# Nanobody replacements against a soluble lytic murein transglycosylase

The target, from Fretibacterium, is classed among soluble lytic murein transglycosylases and related regulatory proteins.

Target sequence: MNWLLENAALLSLIVSTARGAQVPPEVALGIIKIESGGDRYAAKINPTYPYMMMQAKRPAGCSVDVERLFQKTAWGLMQVMGATARELGFDGWLSELVVPETNVRLGIEFLGRKMSQHLERDGIEGVVAAYNGGAPRRRPDGKFVNQTYVDRVMEAAKRFEAVVSKFETLETQPAAKVERKKKRGGQLEEAAPSEEAETRDPVEGA

Starting nanobody, numbered sequentially along the chain: QVQLQESGGGLVQPGGSLRLSCAASGTTFWISRTGWYRQAPGKERELVASISLFGTTNYAESVEGRFTISRDNVKNTLYLQMNSLKPEDTAMYYCRDYFRQSWGQGTQVTVSS

The two are predicted to dock like this:
Amino acid sequence: MNWLLENAALLSLIVSTARGAQVPPEVALGIIKIESGGDRYAAKINPTYPYMMMQAKRPAGCSVDVERLFQKTAWGLMQVMGATARELGFDGWLSELVVPETNVRLGIEFLGRKMSQHLERDGIEGVVAAYNGGAPRRRPDGKFVNQTYVDRVMEAAKRFEAVVSKFETLETQPAAKVERKKKRGGQLEEAAPSEEAETRDPVEGA
Amino acid sequence: QVQLQESGGGLVQPGGSLRLSCAASGTTFWISRTGWYRQAPGKERELVASISLFGTTNYAESVEGRFTISRDNVKNTLYLQMNSLKPEDTAMYYCRDYFRQSWGQGTQVTVSS
């Protein structure tokens, strides 16, 4: 918690990226806390990860063996799988996922896809379950198979409420600005959300 | 496309009460921080009250204890109960989904003796 509060630039990046993608910043921060503890260099190999994107473009000079290993790695702040980054259209070196701006952008995009897929039926907790487990799979008692993960993320997200609420006052300014800067050479466009296939993970949520 | 429609404003005497409503279409309030803002003539728009996805409320100091924000997830409607109104509360009141930059037309609240 305190490490994010002591890094205002990173916190601002996460909150602004989440808002731009219409993702609750509190949940994104909760995921970061639980997935990496805020360590941008966190990396975890899943040697048996089956949902590879080996047909995706890779950088010149990136061998097949390196690409395979990197796709099986969960990278950085949001523990974005390299294969997931390829699914989202990232075509750089997957080791670039240690860069906070890149990691947060792709992780939040992935979370946003899980929201569009699962929010209406399974709520925000189902979205969090799907972020970790690919889909919001339930036990017979109605709990998610990865309920412990969901509970930890949601508890962390609630602790970030106060931090996120501070950005509310900053956004009231300045709607009454007299002059507006115009863009030459084209208009700024909203990036359309990419449609995607859901990820399917092993039943045990790893 | 999200559309927000405010209602419930009007003319009221000091000490009176009003209840503002904000109906949303095409979105779900309960997964987004939402709130009420106000703008008096010649002043900047300010946050009045907000409610988080967890139901946690936040109030401007000037309205705390007098105003209550709430929501109805079934009706997808945000409310602001305003009690003990003062002339200083006179403003155009706007609701906002926190992820959006656009503002609706608002609803005028006028507190005058």
């Amino acid at each position: 918690m305190n490490w994010l509060l002591e890094n205002a630039a990173l916190l601002s990046l996460i909150v602004s990226t989440a808002r731009g993608a219409q993702v609750p910043p509190e949940v994104a921060l909760g995921i970061i806390k639980i997935e990496s503890g805020g360590d941008r260099y966190a990396a975890k190999i899943n040697p048996t990860y089956p949902y590879m994107m080996m047909q995706a473009k890779r950088p010149a000079g990136c061998s097949v063996d390196v690409e395979r290993l990197f796709q099986k790695t969960a990278w950085g702040l949001m523990q974005v799988m390299g294969a997931t980054a390829r699914e989202l259209g990232f075509d750089g070196w997957l080791s670039e996922l240690v860069v906070p701006e890149t990691n947060v952008r792709l992780g939040i995009e992935f979370l946003g896809r899980k929201m569009s897929q699962h929010l209406e039926r399974d709520g925000i907790e189902g979205v969090v379950a799907a972020y970790n487990g690919g889909a919001p799979r339930r036990r017979p008692d109605g709990k998610f198979v990865n309920q412990t993960y969901v509970d930890r993320v949601m508890e962390a997200a609630k602790r970030f409420e106060a931090v996120v609420s501070k950005f509310e006052t900053l956004e009231t300014q300045p709607a009454a600005k007299v002059e507006r800067k115009k863009k030459r050479g084209g208009q700024l466009e909203e990036a359309a959300p990419s449609e995607e296939a859901e990820t399917r993970d092993p039943v045990e949520g790893a | 496309q999200v559309q927000l429609q405010e209602s419930g404003g009007g003319l009221v005497q000091p000490g009176g009460s009003l209840r503002l409503s904000c109906a949303a279409s095409g979105t779900t309030f309960w997964i987004s921080r939402t709130g009420w803002y106000r703008q008096a003539p010649g002043k900047e728009r300010e946050l009045v009250a907000s409610i988080s996805l967890f139901g946690t409320t936040n109030y401007a100091e000037s309205v705390e204890g007098r105003f209550t924000i709430s929501r109805d997830n079934v009706k997808n409607t945000l409310y602001l109960q305003m009690n003990s109104l003062k002339p200083e509360d006179t403003a155009m009141y706007y609701c906002r989904d926190y992820f959006r930059q656009s503002w609706g037309q608002g609803t005028q609240v006028t507190v005058s003796s």

None of these binders was made or tested, so every structure and outcome is a prediction.

## The CDR1 loop

What does W30R do to the starting binder?

Computed binding goes up, and this variant becomes the baseline. The tryptophan has no lasting contact with the target, while the arginine grazes target L119 and the binder settles a little differently. Such a light touch hardly explains the gain.

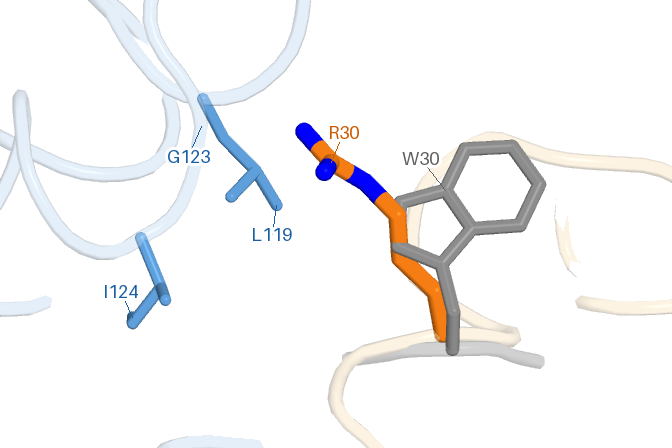
W30R near target L119 and I124, with the old side chain gray, the new one orange and target residues blue. In every panel, a dashed line is a polar contact in that particular model; the description keeps to bonds found in a majority of the models.

How does R30N/I31P compare with that baseline?

The pair is expected to hurt and is dropped. N30 hydrogen-bonds to the backbone of target Q22, but P31 keeps only L119 and I124 of the isoleucine's partners, losing P24. The binder moves, parting its L53 from target E26 and its Y98 from P25. Proline's backbone restriction may contribute, though either replacement could be responsible.

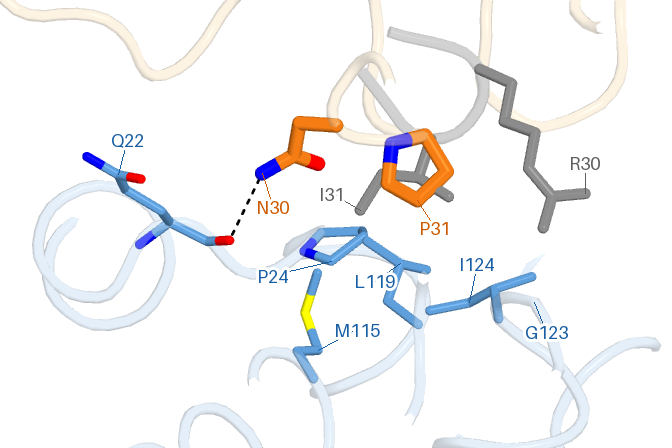
R30N/I31P beside target Q22, P24, L119 and I124.

What happens when R33K exchanges one positive side chain for another?

The predicted effect is negative, so R33 stays. Arginine forms salt bridges with target E26 and E168 and a hydrogen bond to the E161 backbone. Lysine retains the E168 bridge and bonds to S165, but loses the other links as the binder shifts. Arginine's broad guanidinium group can probably span partners that a single amine cannot.

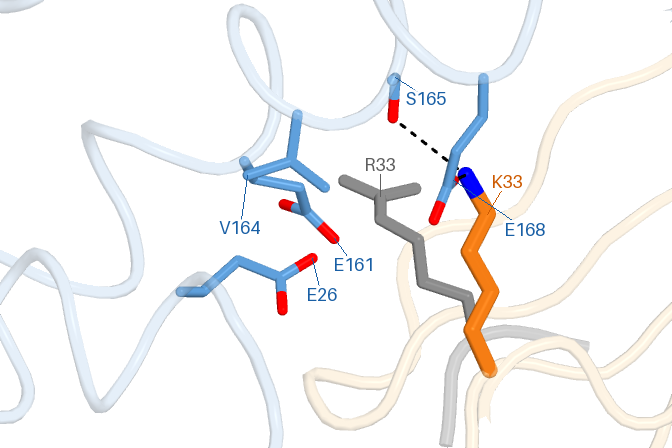
R33K with target E26, E161, S165 and E168.

## CDR2 and its neighboring loops

What follows from G55D, which adds a negative charge to CDR2?

Computed binding is about the same, and the baseline keeps its glycine. Neither residue holds a contact with the target, which probably leaves the new charge little to act on.

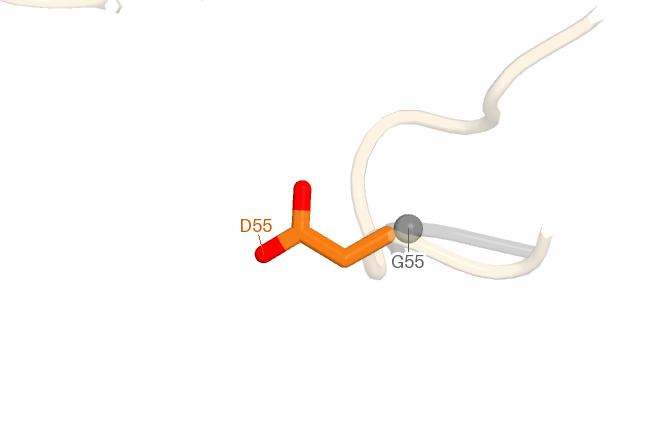
G55D, with no target residue near enough to be drawn.

How does N58K/Y98F, changing CDR2 and CDR3 together, fare?

It is favored by the calculation, and both replacements enter the baseline. K58 makes a salt bridge to target E168, where asparagine had no steady partner. F98 preserves the tyrosine's contacts with target R19, P25 and E168, including the backbone hydrogen bond to R19, and adds nonpolar V15, V164 and F167.

Binder Y37 and T56 also gain hydrogen bonds, to the target's E168 backbone and K158 respectively, while contacts with target T172 and P174 lapse. Charge pairing and a better nonpolar fit are both plausible causes, and this variant cannot separate them.

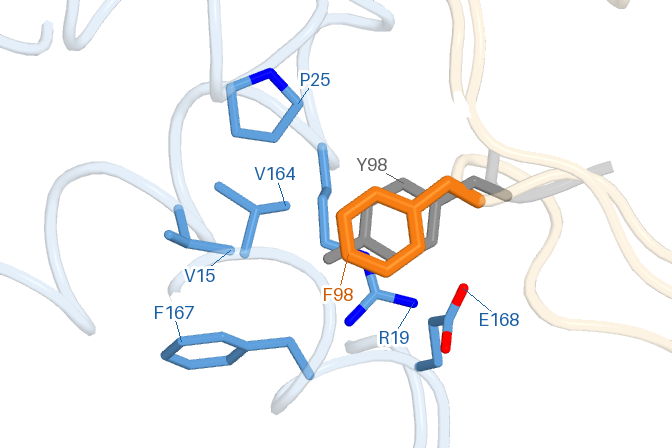
Y98F among target V15, R19, P25, V164, F167 and E168.

What is the effect of R33Y/S50L, in CDR1 and CDR2?

Computed binding goes down sharply, and the pair is discarded. The variant cannot be placed reliably on the target, so its contacts are unknown. Tyrosine cannot reproduce R33's salt bridges to target E26 and E168, and leucine cannot supply S50's hydrogen bond to E168, so lost polar pairing is a reasonable suspect.

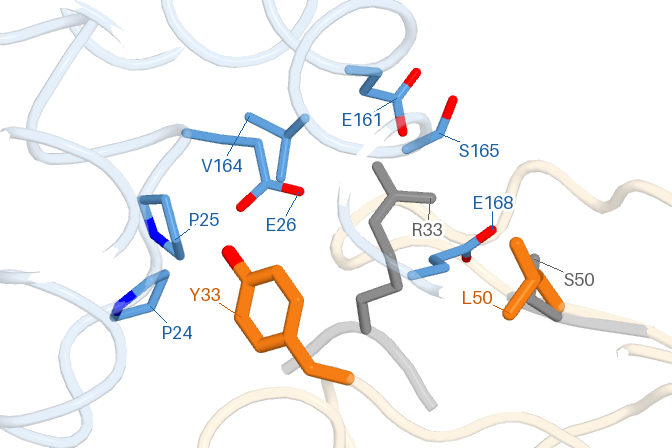
R33Y/S50L overlaid on the baseline's pose, near target E26, E161 and E168.

What about S52T/F99Y, which adds a methyl in CDR2 and a hydroxyl in CDR3?

This pair is predicted to impair binding greatly and is not kept. T52 maintains the serine's hydrogen bond to target E161. Y99 still touches target P24 and gains P25 and a hydrogen bond to E26, but leaves R19, Q22 and V23. Binder K58 and Y37 also lose their bonds to target E168. The new hydrogen bond may come at the price of established contacts, although neither replacement is isolated.

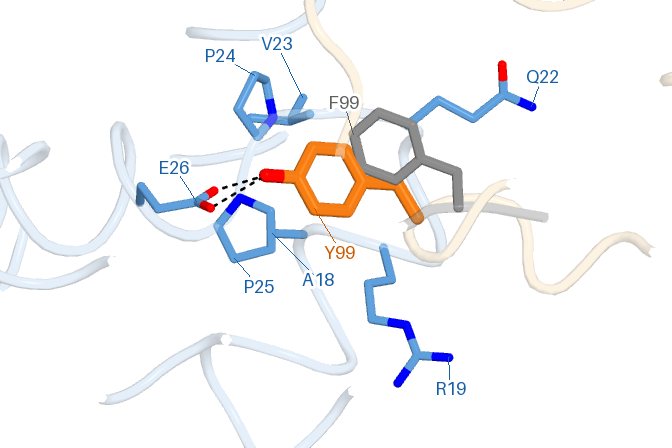
F99Y beside target R19, Q22, V23, P24, P25 and E26.

## Side chains facing the target's helices

What does I31F, an aromatic replacement in CDR1, bring?

The predicted effect is strongly negative, and I31 remains. Phenylalanine adds target M115 to the isoleucine's contacts with P24 and L119. However, the binder shifts, its S50 and K58 lose target E168, and its T56 loses K158. The ring seems to gain local contact by pulling CDR2 out of alignment.

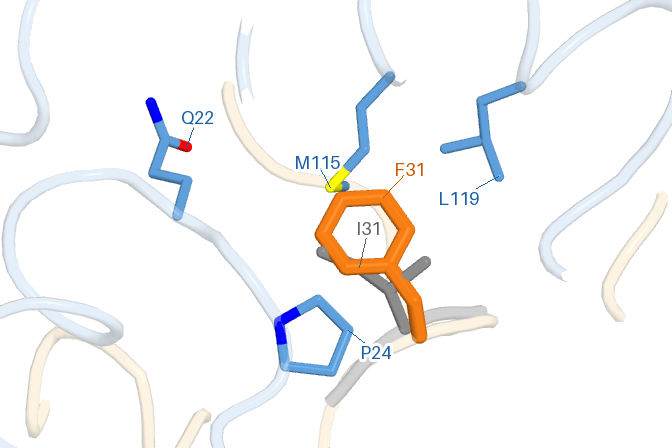
I31F near target P24, M115 and L119, with the old binder overlaid on the new pose.

How does the calculation treat F54D, in CDR2?

It is heavily disfavored, so F54 stays. The phenylalanine lies against target E26, M154, A157 and K158, whereas the aspartate variant yields no trustworthy complex. Although K158 might seem an inviting partner, aspartate removes a broad nonpolar surface and would bring negative charge near E26.

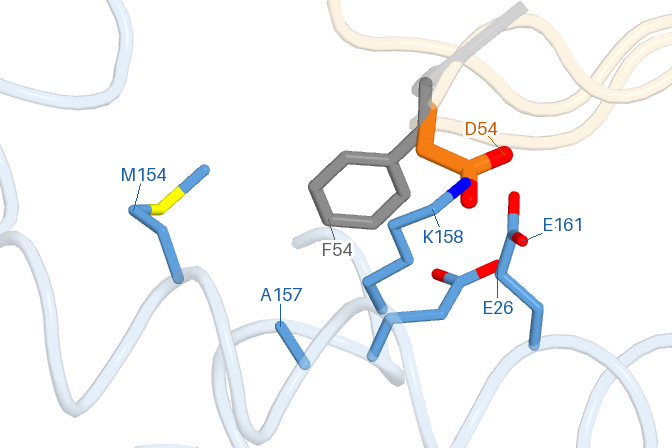
F54D overlaid on the baseline's pose, with target E26, M154, A157 and K158.

And F54Y/F98Y, which keeps both rings and gives each a hydroxyl?

This is expected to hurt severely, and the baseline stands. Again, no dependable arrangement emerges. Binder F54 normally meets target M154 and A157, and F98 meets V15, V164 and F167, surroundings that may suit a hydroxyl poorly. Earlier designs form a complex with Y98, which casts suspicion on Y54 without isolating it.

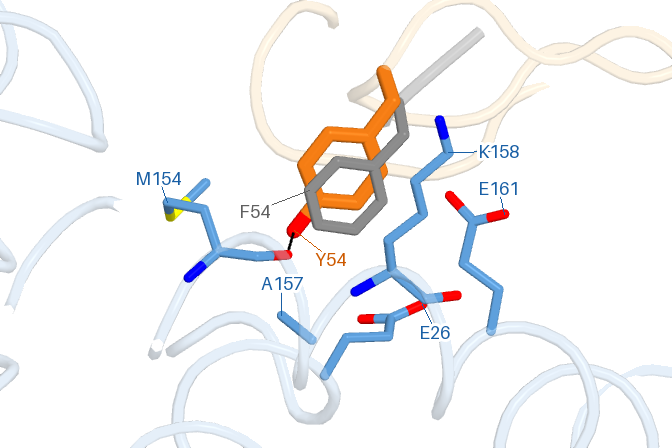
F54Y with target E26, M154, A157 and K158.

What results from S52W/R100G, enlarging a CDR2 residue and shrinking a CDR3 residue?

Computed binding goes down a long way, and neither replacement is retained. W52 rests against target E161, V164 and S165 but lacks the serine's hydrogen bond. G100 gives up only a faint contact with target T172. As the binder moves, its R33 loses the bridge to target E26 and approaches the like-charged R19. Crowding by tryptophan is plausible, though glycine could also loosen CDR3.

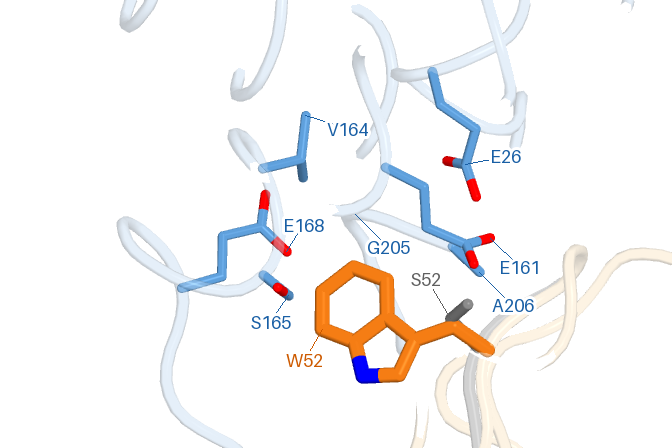
S52W near target E161, V164 and S165, with the old binder overlaid on the new pose.

## CDR3 and position 33

What does F98L/R100K do within CDR3?

The predicted effect is roughly neutral, so the baseline is unchanged. L98 keeps target R19, P25 and E168 and adds a backbone hydrogen bond to T172, while losing V15, V164 and F167. K100 brushes T172 as the arginine does. Binder R33 also loses its links to target E26 and E161, so the contacts do not readily explain the even outcome.

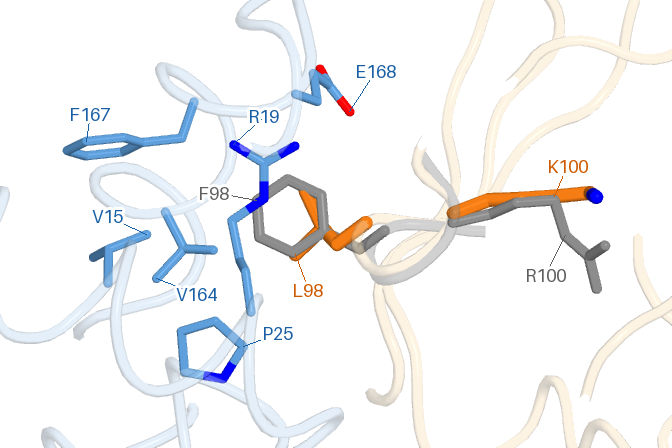
F98L/R100K, with target V15, R19, V164, F167 and E168 drawn.

How does R33H, with an imidazole in CDR1, perform?

It is predicted to impair binding substantially and is set aside. Histidine hydrogen-bonds to target E26 and E168, but being shorter and mostly neutral, it reproduces neither salt bridge. The binder shifts, and its K58 loses E168 too. Together with R33K, this suggests that both charge and shape matter here.

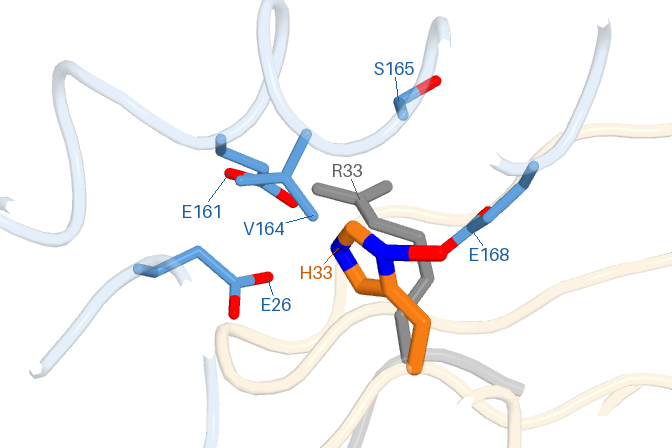
R33H with target E26, V164, S165 and E168.

What comes of F99L, trading a CDR3 ring for a branched chain?

It is expected to help and joins the baseline. Leucine keeps target Q22, V23 and P24 while releasing R19. Binder Q101 now meets R19 and R100 meets Q22, although F98 lets go of target V15 and P25. The smaller side chain may allow CDR3 to settle more comfortably against this loop.

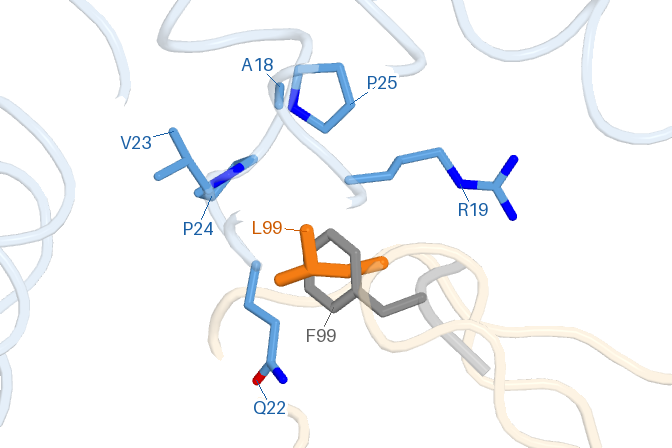
F99L beside target R19, Q22, V23 and P24.

What does F98L do on its own, next to L99?

The predicted effect is large and negative, so F98 is kept. Phenylalanine contacts target R19, V164, F167, E168 and E171, with a backbone hydrogen bond to R19. Leucine retains only E168. The near-neutral F98L/R100K has both F99 and K100, so tolerance for leucine appears to depend on its neighbors.

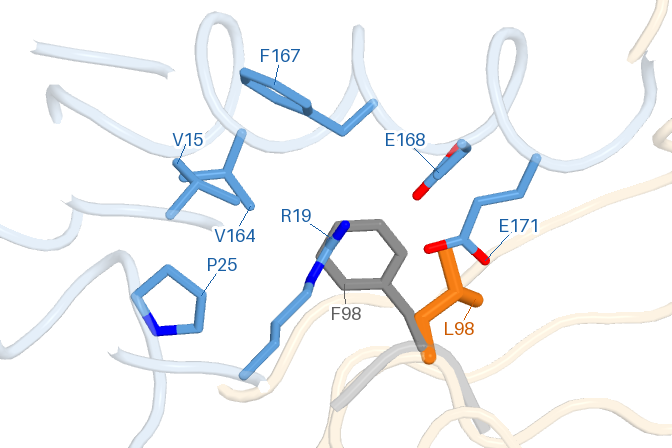
F98L among target R19, V164, F167, E168 and E171.

## Around the target's E161 and E168

What is the outcome of R33F/S52T, across CDR1 and CDR2?

The calculation strongly disfavors it, and it is dropped. T52 still hydrogen-bonds to target E161, but F33 has no steady partner and the binder adopts a different orientation. Losing the arginine's salt bridges fits the other results at 33. Threonine cannot be cleared, however, since it also appears in the disfavored S52T/F99Y.

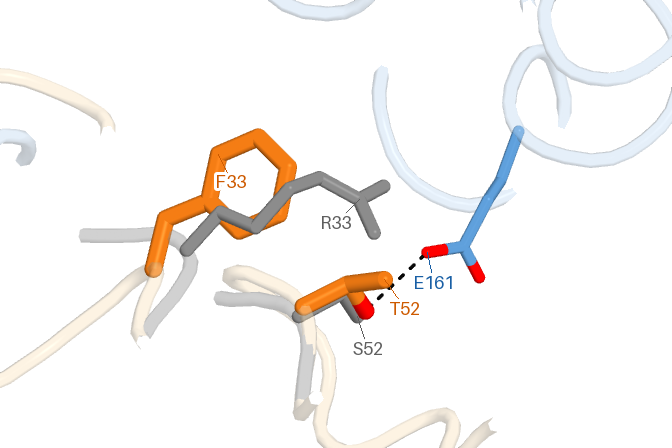
R33F/S52T near target E161, with the old binder overlaid on the new pose.

How does S50D, an acidic replacement in CDR2, turn out?

Computed binding hardly changes, and the baseline keeps S50. Aspartate gives up the hydrogen bond to target E168 and only skims S165 and T169, while binder R30 gains a bond to the target's E120 backbone. The serine's bond therefore seems dispensable, or its loss is offset.

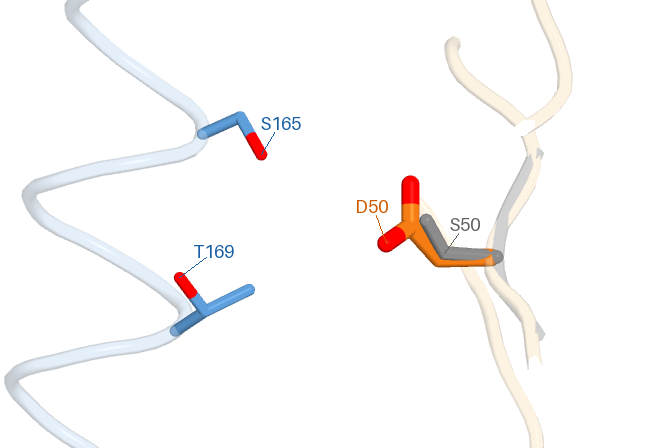
S50D near target S165 and T169, with the old binder overlaid on the new pose.

What happens with S52K, a basic replacement in the same loop?

Computed binding goes down steeply, so S52 stays. Lysine lies along target E161 without forming a salt bridge, and hydrogen-bonds to S165 instead. The binder shifts, separating its L53 from target P24 and loosening T56's contact with E161. As with the larger residues tried earlier, the site may simply lack room.

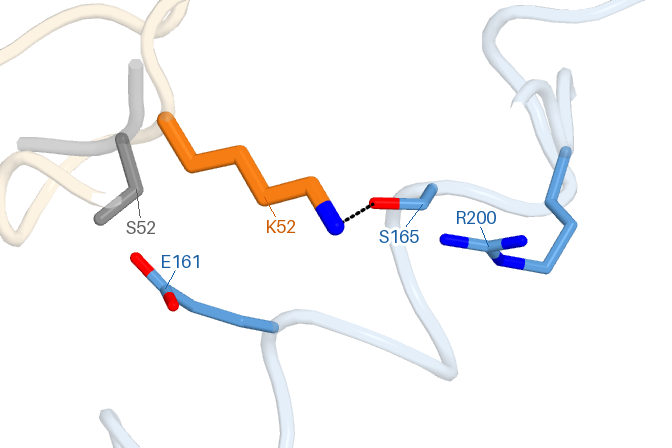
S52K with target E161 and S165.

## The whole interface

The best design carries W30R/N58K/Y98F/F99L. Its computed binding is far above that of the start, and its interface is modelled with confidence.

Final sequence: QVQLQESGGGLVQPGGSLRLSCAASGTTFRISRTGWYRQAPGKERELVASISLFGTTKYAESVEGRFTISRDNVKNTLYLQMNSLKPEDTAMYYCRDFLRQSWGQGTQVTVSS

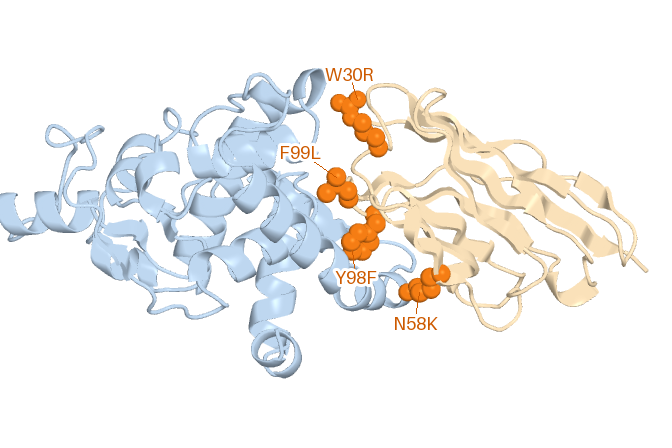
The final complex, with the target pale blue, the binder pale orange and side chains that differ from the start as orange spheres.

The predictions favor a binder that pairs with the target's acidic surface. Arginine at binder position 33 links target E26, E168 and the E161 backbone, and every variant replacing it loses ground. Binder K58 adds a bridge to E168, though its benefit is seen only together with F98. At 52, a small serine bonds to target E161, while position 50 tolerates aspartate as well as serine.

Around this polar center, the calculation favors nonpolar side chains of particular sizes. Binder F54 covers target M154, A157 and K158, and F98 lies against R19, V164 and F167. Leucine is preferred to phenylalanine at 99, beside target Q22 to P24, and isoleucine suits 31, against P24 and L119. At the edge, arginine is preferred to tryptophan at 30 and ends up bonded to the target's L119 backbone.

The predictions argue against extra bulk at 31 or 52, an acid at 54, and leucine at 98 alongside L99. Tyrosines at 54, 98 and 99 also call for caution, though each is judged only in combination. A new contact is not expected to help if making it displaces the binder from the target's glutamates.